Student: The binder covers a patch of helix, strand and loop, rich in lysine and arginine, on a phage tail assembly chaperone from Pseudomonadota (protein E, or 41 or 14), possibly a single domain of it.

The target sequence is: MADEAETTSNPKIRTVPLDTPIIRGETKIESIQLRKPGGGELRGISLVQLGQLQADALHTLIPRISIPPLTKPEAMALEADDLLACGIEIGDFLLQNRRRTAAPEQ

The starting nanobody is: QVQLQESGGGLVQAGGSLRLSCAVSGITVSNATMYWYRQAPGKQRELVAIILPDGEEIYADSAKGRFTISRDNTKNTVYLQMDNLKPEDTAVYYCNANYQDDWYWGQGTQVTVSS

This is the structural model for those sequences.
């Protein structure tokens, strides 16, 4: 059962557990957070490609908004399932709040 | 050369307040996304607060309602006002900047909250 309440506790910061941790020397990064991008952080990124979850667009954006900050090579090394999980959260950030239907809490 | 220098840490009683400062040189704080992170001994570094170039503030859940990020563009300085401090807020606090796809870190300032 998906727990949607956990993903909405902070609408500007989303946690993405990684099935394949990022290794930095002795440190494992087993989850990352993605924050809502500012408009200037979309520079150089096609909004169409980003909305379509194209990998090049995701690889460019993730280093800008990830917590802790990932490098571009680290973002490019994300396994496909982890990259998609990031893309889903990023896609949700692209929706205007007033265009979101008021979701029932059920 | 970009430099971030934190100050304002120290020992404080639970329920007290501190204001941390991050003096920045080499970049303009209003053109960067500015972050505060903290790291307690044996823990991973965690986000506390963010201020975006347009002035939007984003807070981690642990900081909401107690901490306030701000900046003074004339002094090129970012602040973290910490109120109602608790022993679990004890950590090294780091200033961090993202500017033009580069990341910069300060050296950190220790905050210790005694019960």
């Amino acid at each position: 059962m998906a727990d949607e309440a956990e993903t909405t506790s902070n609408p500007k910061i989303r946690t993405v557990p990684l099935d394949t941790p990022i290794i930095r020397g002795e440190t494992k990064i087993e989850s990352i957070q993605l924050r809502k991008p500012g408009g200037g952080e979309l520079r150089g990124i096609s909004l169409v490609q980003l909305g379509q979850l194209q990998a090049d667009a995701l690889h460019t954006l993730i280093p800008r908004i990830s917590i802790p900050p990932l490098t571009k090579p680290e973002a490019m090394a994300l396994e496909a399932d982890d990259l998609l999980a990031c893309g889903i959260e990023i896609g949700d950030f692209l929706l205007q709040n007033r265009r979101r239907t008021a979701a029932p809490e059920q | 050369q970009v430099q971030l220098q934190e100050s304002g840490g120290g020992l404080v009683q639970a329920g007290g307040s501190l204001r941390l400062s991050c003096a920045v040189s080499g970049i303009t704080v209003s053109n960067a996304t500015m972050y505060w992170y903290r790291q307690a001994p044996g823990k991973q570094r965690e986000l506390v607060a963010i201020i975006l170039p347009d002035g939007e503030e984003i807070y981690a859940d642990s900081a909401k309602g107690r901490f306030t990020i701000s900046r003074d563009n004339t002094k090129n300085t970012v602040y973290l006002q910490m109120d109602n401090l608790k022993p679990e807020d004890t950590a090294v606090y780091y200033c961090n900047a993202n500017y033009q796809d580069d990341w910069y870190w300060g050296q950190g300032t220790q905050v210790t909250v005694s019960s």

Tutor: Numbering runs sequentially along each chain, without an antibody scheme. Structures and binding effects here are all computed, and none is measured. Each step makes one substitution in the template, the best design so far.

Student: Step one changes the binder's aspartate 101 to leucine. This CDR3 residue forms salt bridges with target Arg43 and Arg64. What happens?

Tutor: The variant scores far below the template and has no reliable pose. Leucine carries no charge, so it presumably leaves both arginines without their partner.

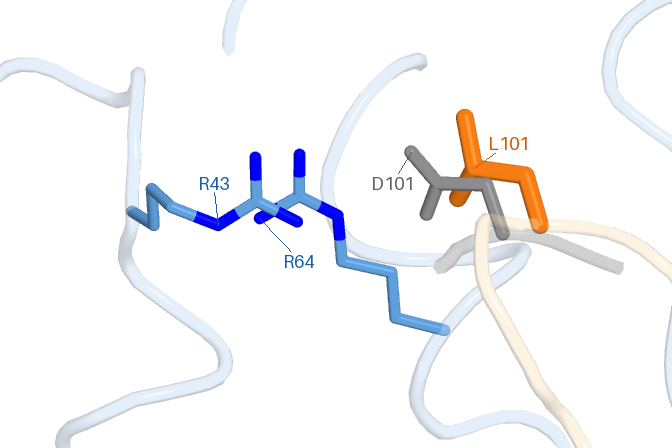
Aspartate 101 to leucine near target Arg43 and Arg64, with the old side chain gray, the new one orange and target residues blue. Throughout, dashed lines are the polar contacts of just the one model drawn; the description keeps to bonds found in a majority of the models.

Student: In CDR2, Ile50 rests against target Arg35. What about isoleucine 50 to aspartate?

Tutor: It is far inferior by the score, and its placement is uncertain. An acid beside arginine sounds attractive, but this spot probably calls for nonpolar contact, and burying a charge is costly.

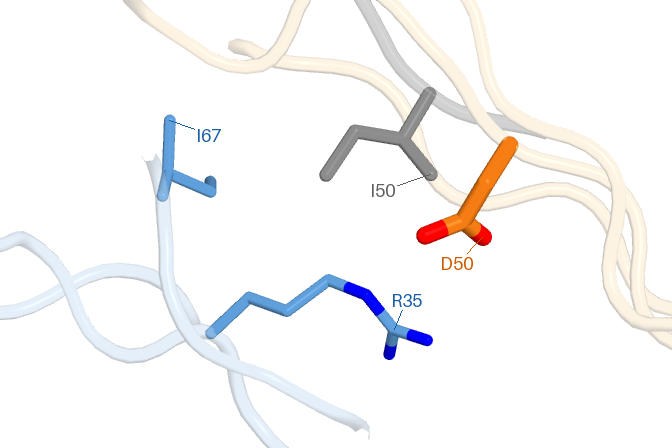
Isoleucine 50 to aspartate, with target Arg35 and Ile67.

Student: Thr33 in CDR1 hydrogen-bonds to target Glu41. How does threonine 33 to isoleucine fare?

Tutor: It is predicted to destabilize the complex greatly, and no trustworthy arrangement emerges. Isoleucine keeps the branched shape but lacks the hydroxyl that likely serves Glu41.

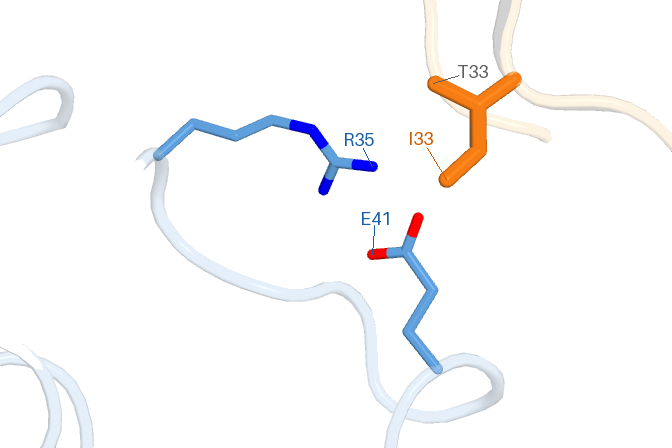
Threonine 33 to isoleucine, laid onto the template's pose, with target Arg35 and Glu41.

Student: Back at the salt bridges to target Arg43 and Arg64, what about aspartate 101 to serine?

Tutor: That scores far below the template, with the docking unresolved. Serine is small and polar but neutral, which suggests that polarity cannot stand in for charge.

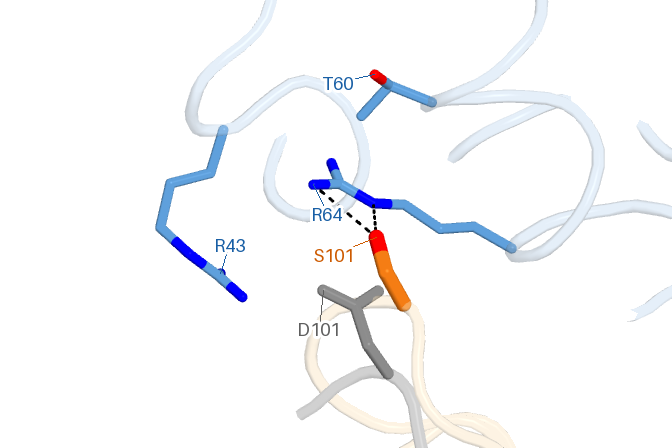
Aspartate 101 to serine, with target Arg43, Thr60 and Arg64.

Student: The binder's Tyr35 hydrogen-bonds to target Arg35. What follows from tyrosine 35 to leucine?

Tutor: By the score it is much inferior, and the model cannot place it with confidence. Ring and hydroxyl go together, so either loss could be responsible.

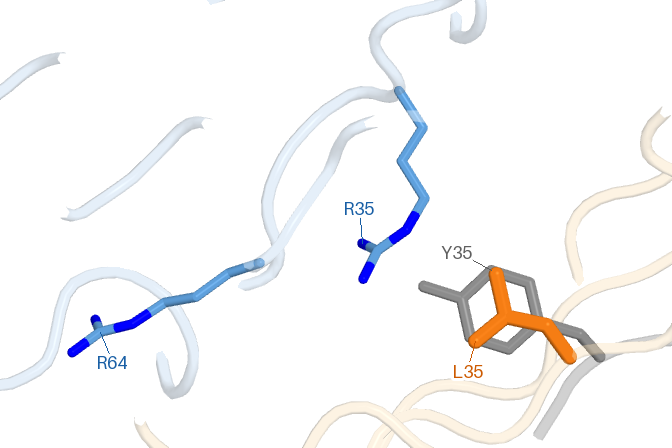
Tyrosine 35 to leucine, with target Arg35 and Arg64.

Student: Leu52 in CDR2 only grazes target Arg35 and Gly38. And leucine 52 to tyrosine?

Tutor: A large destabilization is predicted, with no dependable pose. The light original contacts hardly explain that, though the ring may be too bulky here.

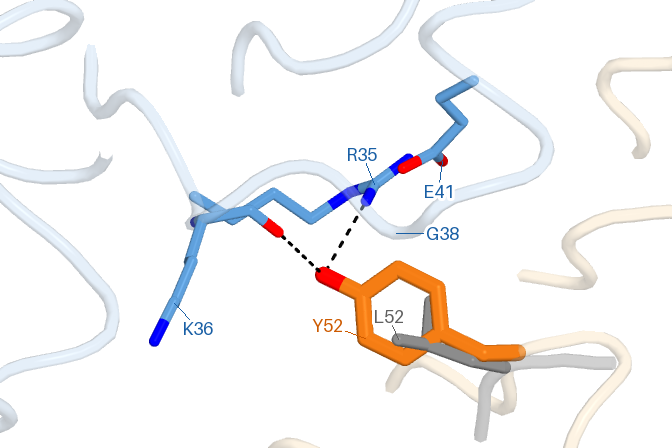
Leucine 52 to tyrosine, with target Arg35, Lys36, Gly38 and Glu41.

Student: Returning to the hydrogen bond with target Arg35, how about tyrosine 35 to phenylalanine?

Tutor: It scores far below the template, and its binding mode is unclear. Only the hydroxyl is removed, which points to that group's hydrogen bond as important.

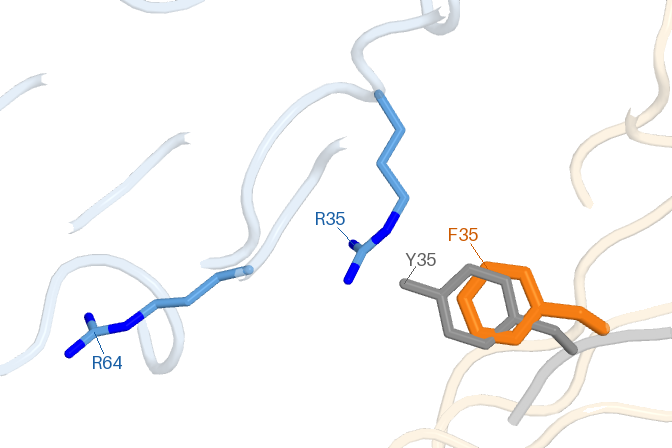
Tyrosine 35 to phenylalanine, with target Arg35 and Arg64.

Student: What if the partner of target Arg43 and Arg64 becomes aromatic, with aspartate 101 to tyrosine?

Tutor: The variant is far inferior by the score and lacks a credible pose. Rings can stack with arginine, but nonpolar, small polar and aromatic replacements all fare badly here. Their shared lack of negative charge is the likely cause.

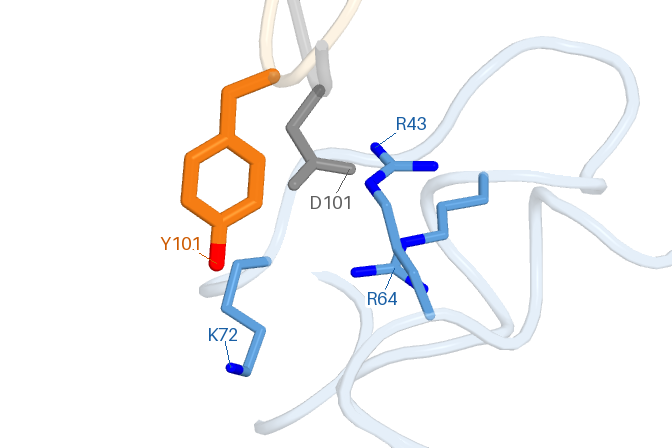
Aspartate 101 to tyrosine, laid onto the template's pose, with target Arg43, Arg64 and Lys72.

Student: And tyrosine 35 to tryptophan, again at the hydrogen bond to target Arg35?

Tutor: This is predicted to destabilize the complex severely, leaving the orientation in doubt. Tryptophan's ring nitrogen donates hydrogen bonds, whereas arginine needs an acceptor, which tyrosine's oxygen can probably supply.

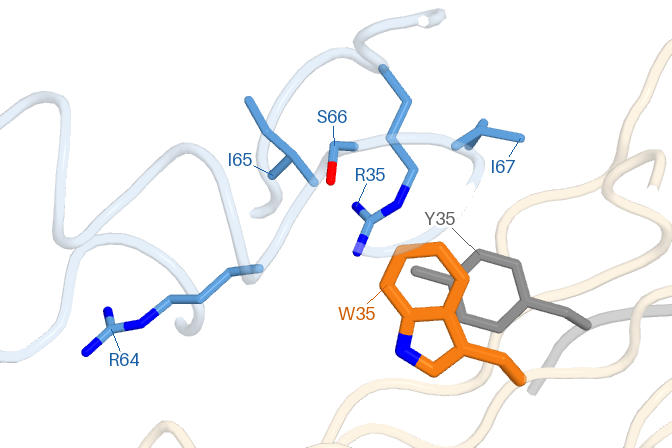
Tyrosine 35 to tryptophan, with target Arg35, Arg64 and Ile67.

Student: Where Ile50 leans on target Arg35, what does isoleucine 50 to phenylalanine do?

Tutor: It scores far below the template, with no convincing fit. Being hydrophobic is apparently not enough, and a rigid ring may crowd the space.

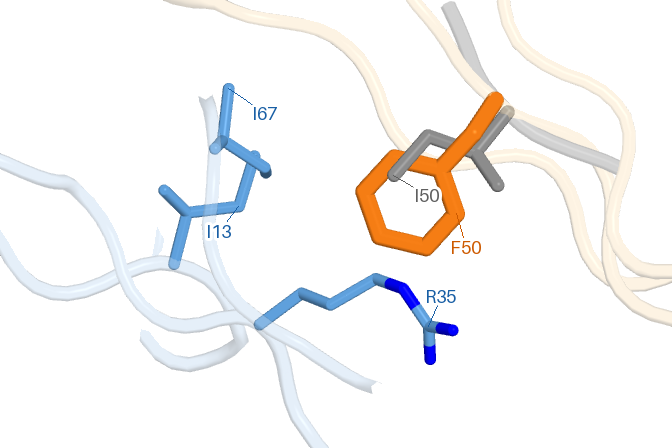
Isoleucine 50 to phenylalanine, with target Ile13, Arg35 and Ile67.

Student: Glu57 in CDR2 just brushes target Lys12. What about glutamate 57 to isoleucine?

Tutor: It scores about level with the template, which stays as it is. Ile57 also only skims Lys12, while the binder's Ile58 gains contact with target Arg35. The charge at this peripheral position seems to matter little.

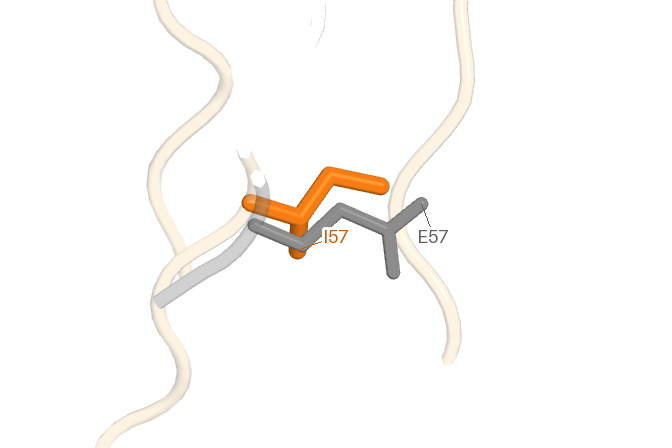
Glutamate 57 to isoleucine, with no target residue near enough to draw.

Student: Trp103 in CDR3 lies against target Arg64 and Pro69. How does tryptophan 103 to glutamate turn out?

Tutor: It is much inferior by the score. Glu103 keeps the Pro69 contact but not the one with Arg64. Elsewhere, binder Tyr37 parts from target Ile67, and binder Asp61 loses its hydrogen bond to target Asn10. The ring probably helps seat the whole binder in a way an acid cannot.

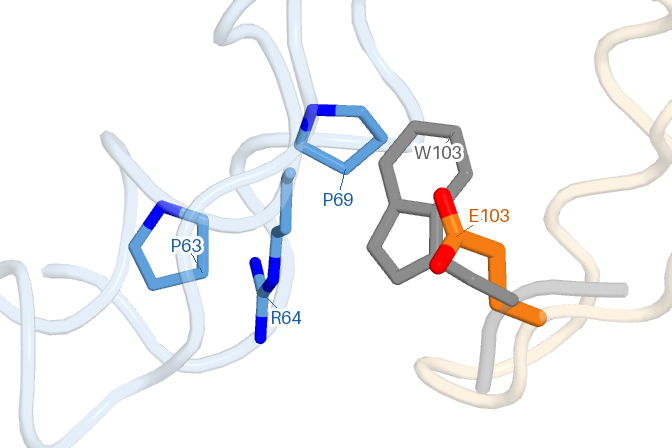
Tryptophan 103 to glutamate, with target Pro63, Arg64 and Pro69.

Student: At that same contact with target Arg64 and Pro69, what about tryptophan 103 to tyrosine?

Tutor: This is predicted to stabilize the complex, and it becomes the template. Tyr103 still sits against Pro69 and now hydrogen-bonds to the backbone of target Pro63 and Arg64. It likely keeps the benefit of a ring while offering a hydroxyl to backbone carbonyls.

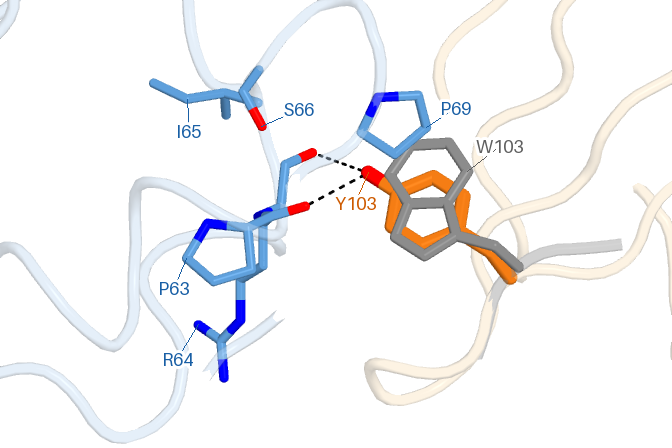
Tryptophan 103 to tyrosine, with target Pro63, Arg64 and Pro69.

Student: In this template, Leu52 lightly contacts target Arg35, Gly38 and Glu41. What of leucine 52 to isoleucine?

Tutor: It scores below the template, so leucine stays. The same faint contacts persist and do not explain the drop. Considering tyrosine too, the position may be sensitive to shape.

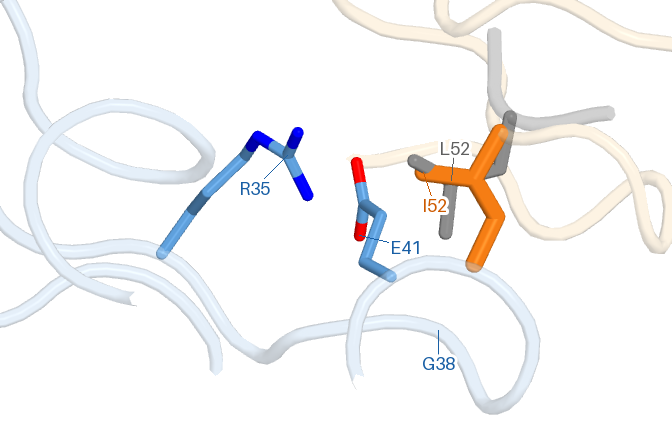
Leucine 52 to isoleucine, with target Arg35, Gly38 and Glu41.

Student: Asn98 in CDR3 makes only glancing contact with target Arg64. What happens with asparagine 98 to arginine?

Tutor: By the score, it is far inferior. Arg98 presses against target Pro63 and hydrogen-bonds to its backbone, but binder Tyr103 loses its bond to the Arg64 backbone. The long side chain may compete with Tyr103, and it brings positive charge to an already basic patch.

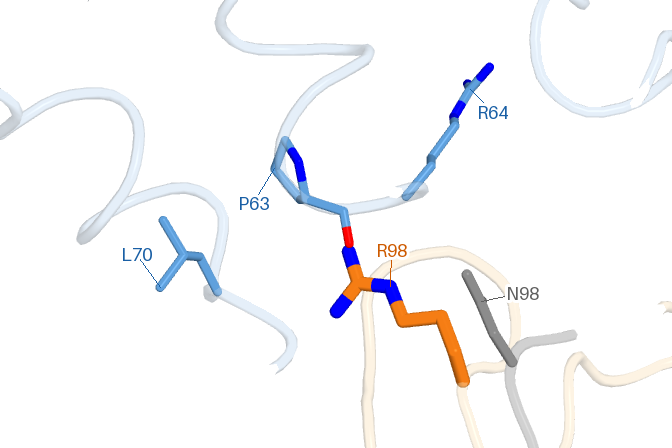
Asparagine 98 to arginine, with target Pro63, Arg64 and Leu70.

Student: Ile50 still meets target Arg35. How about isoleucine 50 to leucine?

Tutor: It scores above the template and is carried forward. Leu50 nestles against Arg35 too, so the contacts do not explain the gain. Alongside aspartate and phenylalanine, this suggests a site for a medium-sized aliphatic side chain, with leucine's branching perhaps fitting better.

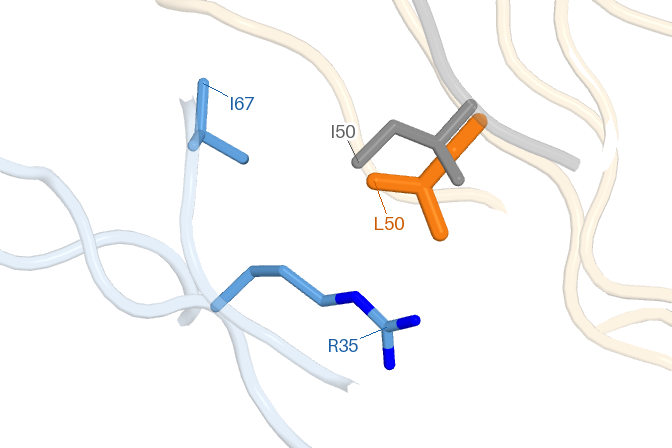
Isoleucine 50 to leucine, with target Arg35 and Ile67.

Student: With Leu50 and Tyr103 in place, what does tyrosine 35 to phenylalanine do at the hydrogen bond to target Arg35?

Tutor: It is predicted to destabilize the complex greatly, again without a reliable pose. The hydroxyl appears to be needed in this background too.

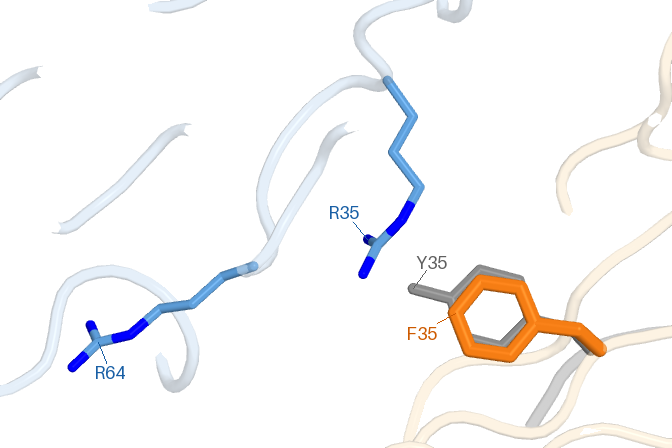
Tyrosine 35 to phenylalanine in the template carrying Leu50 and Tyr103, with target Arg35 and Arg64.

Student: Which design is best overall?

Tutor: The one combining tryptophan 103 to tyrosine with isoleucine 50 to leucine. It scores far above the starting design, although its predicted interface is only moderately confident.

Its sequence is: QVQLQESGGGLVQAGGSLRLSCAVSGITVSNATMYWYRQAPGKQRELVALILPDGEEIYADSAKGRFTISRDNTKNTVYLQMDNLKPEDTAVYYCNANYQDDYYWGQGTQVTVSS

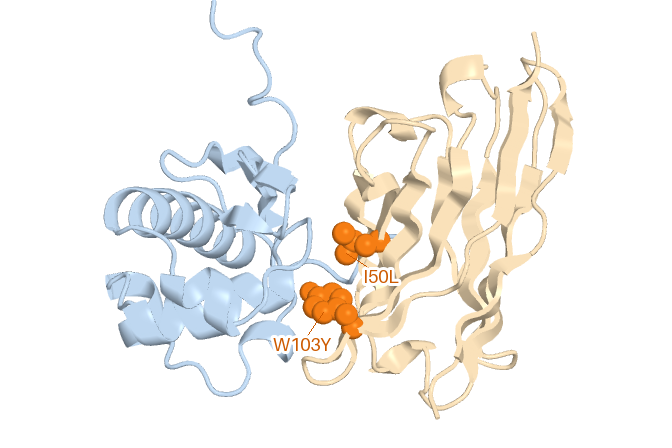
The whole final complex, with the target pale blue, the binder pale orange and the side chains that differ from the start as orange spheres.

Student: So what does this target want from a binder?

Tutor: The predictions favor an acid at binder position 101, facing target Arg43 and Arg64, and hydroxyls on Thr33 and Tyr35 for target Glu41 and Arg35, respectively. They favor leucine at 50 against Arg35, leucine kept at 52, and tyrosine at 103, reaching Pro69 and the backbone of Pro63 and Arg64.

Other modelled contacts are untested by substitution. Binder Tyr37 and Leu47 cover target Ile67, binder Glu56 pairs with Lys12 and Lys36, binder Ile58 lies against Lys12 and Ile13, and binder Asp61 and the Tyr59 backbone hydrogen-bond to Asn10.

Binder position 57 appears tolerant. The predictions argue against neutralizing 101, removing the hydroxyls at 33 or 35, placing rings at 50 or 52, or putting arginine at 98. Even on this basic surface, they disfavor acids at 50 and 103, where nonpolar contact seems to matter more than charge.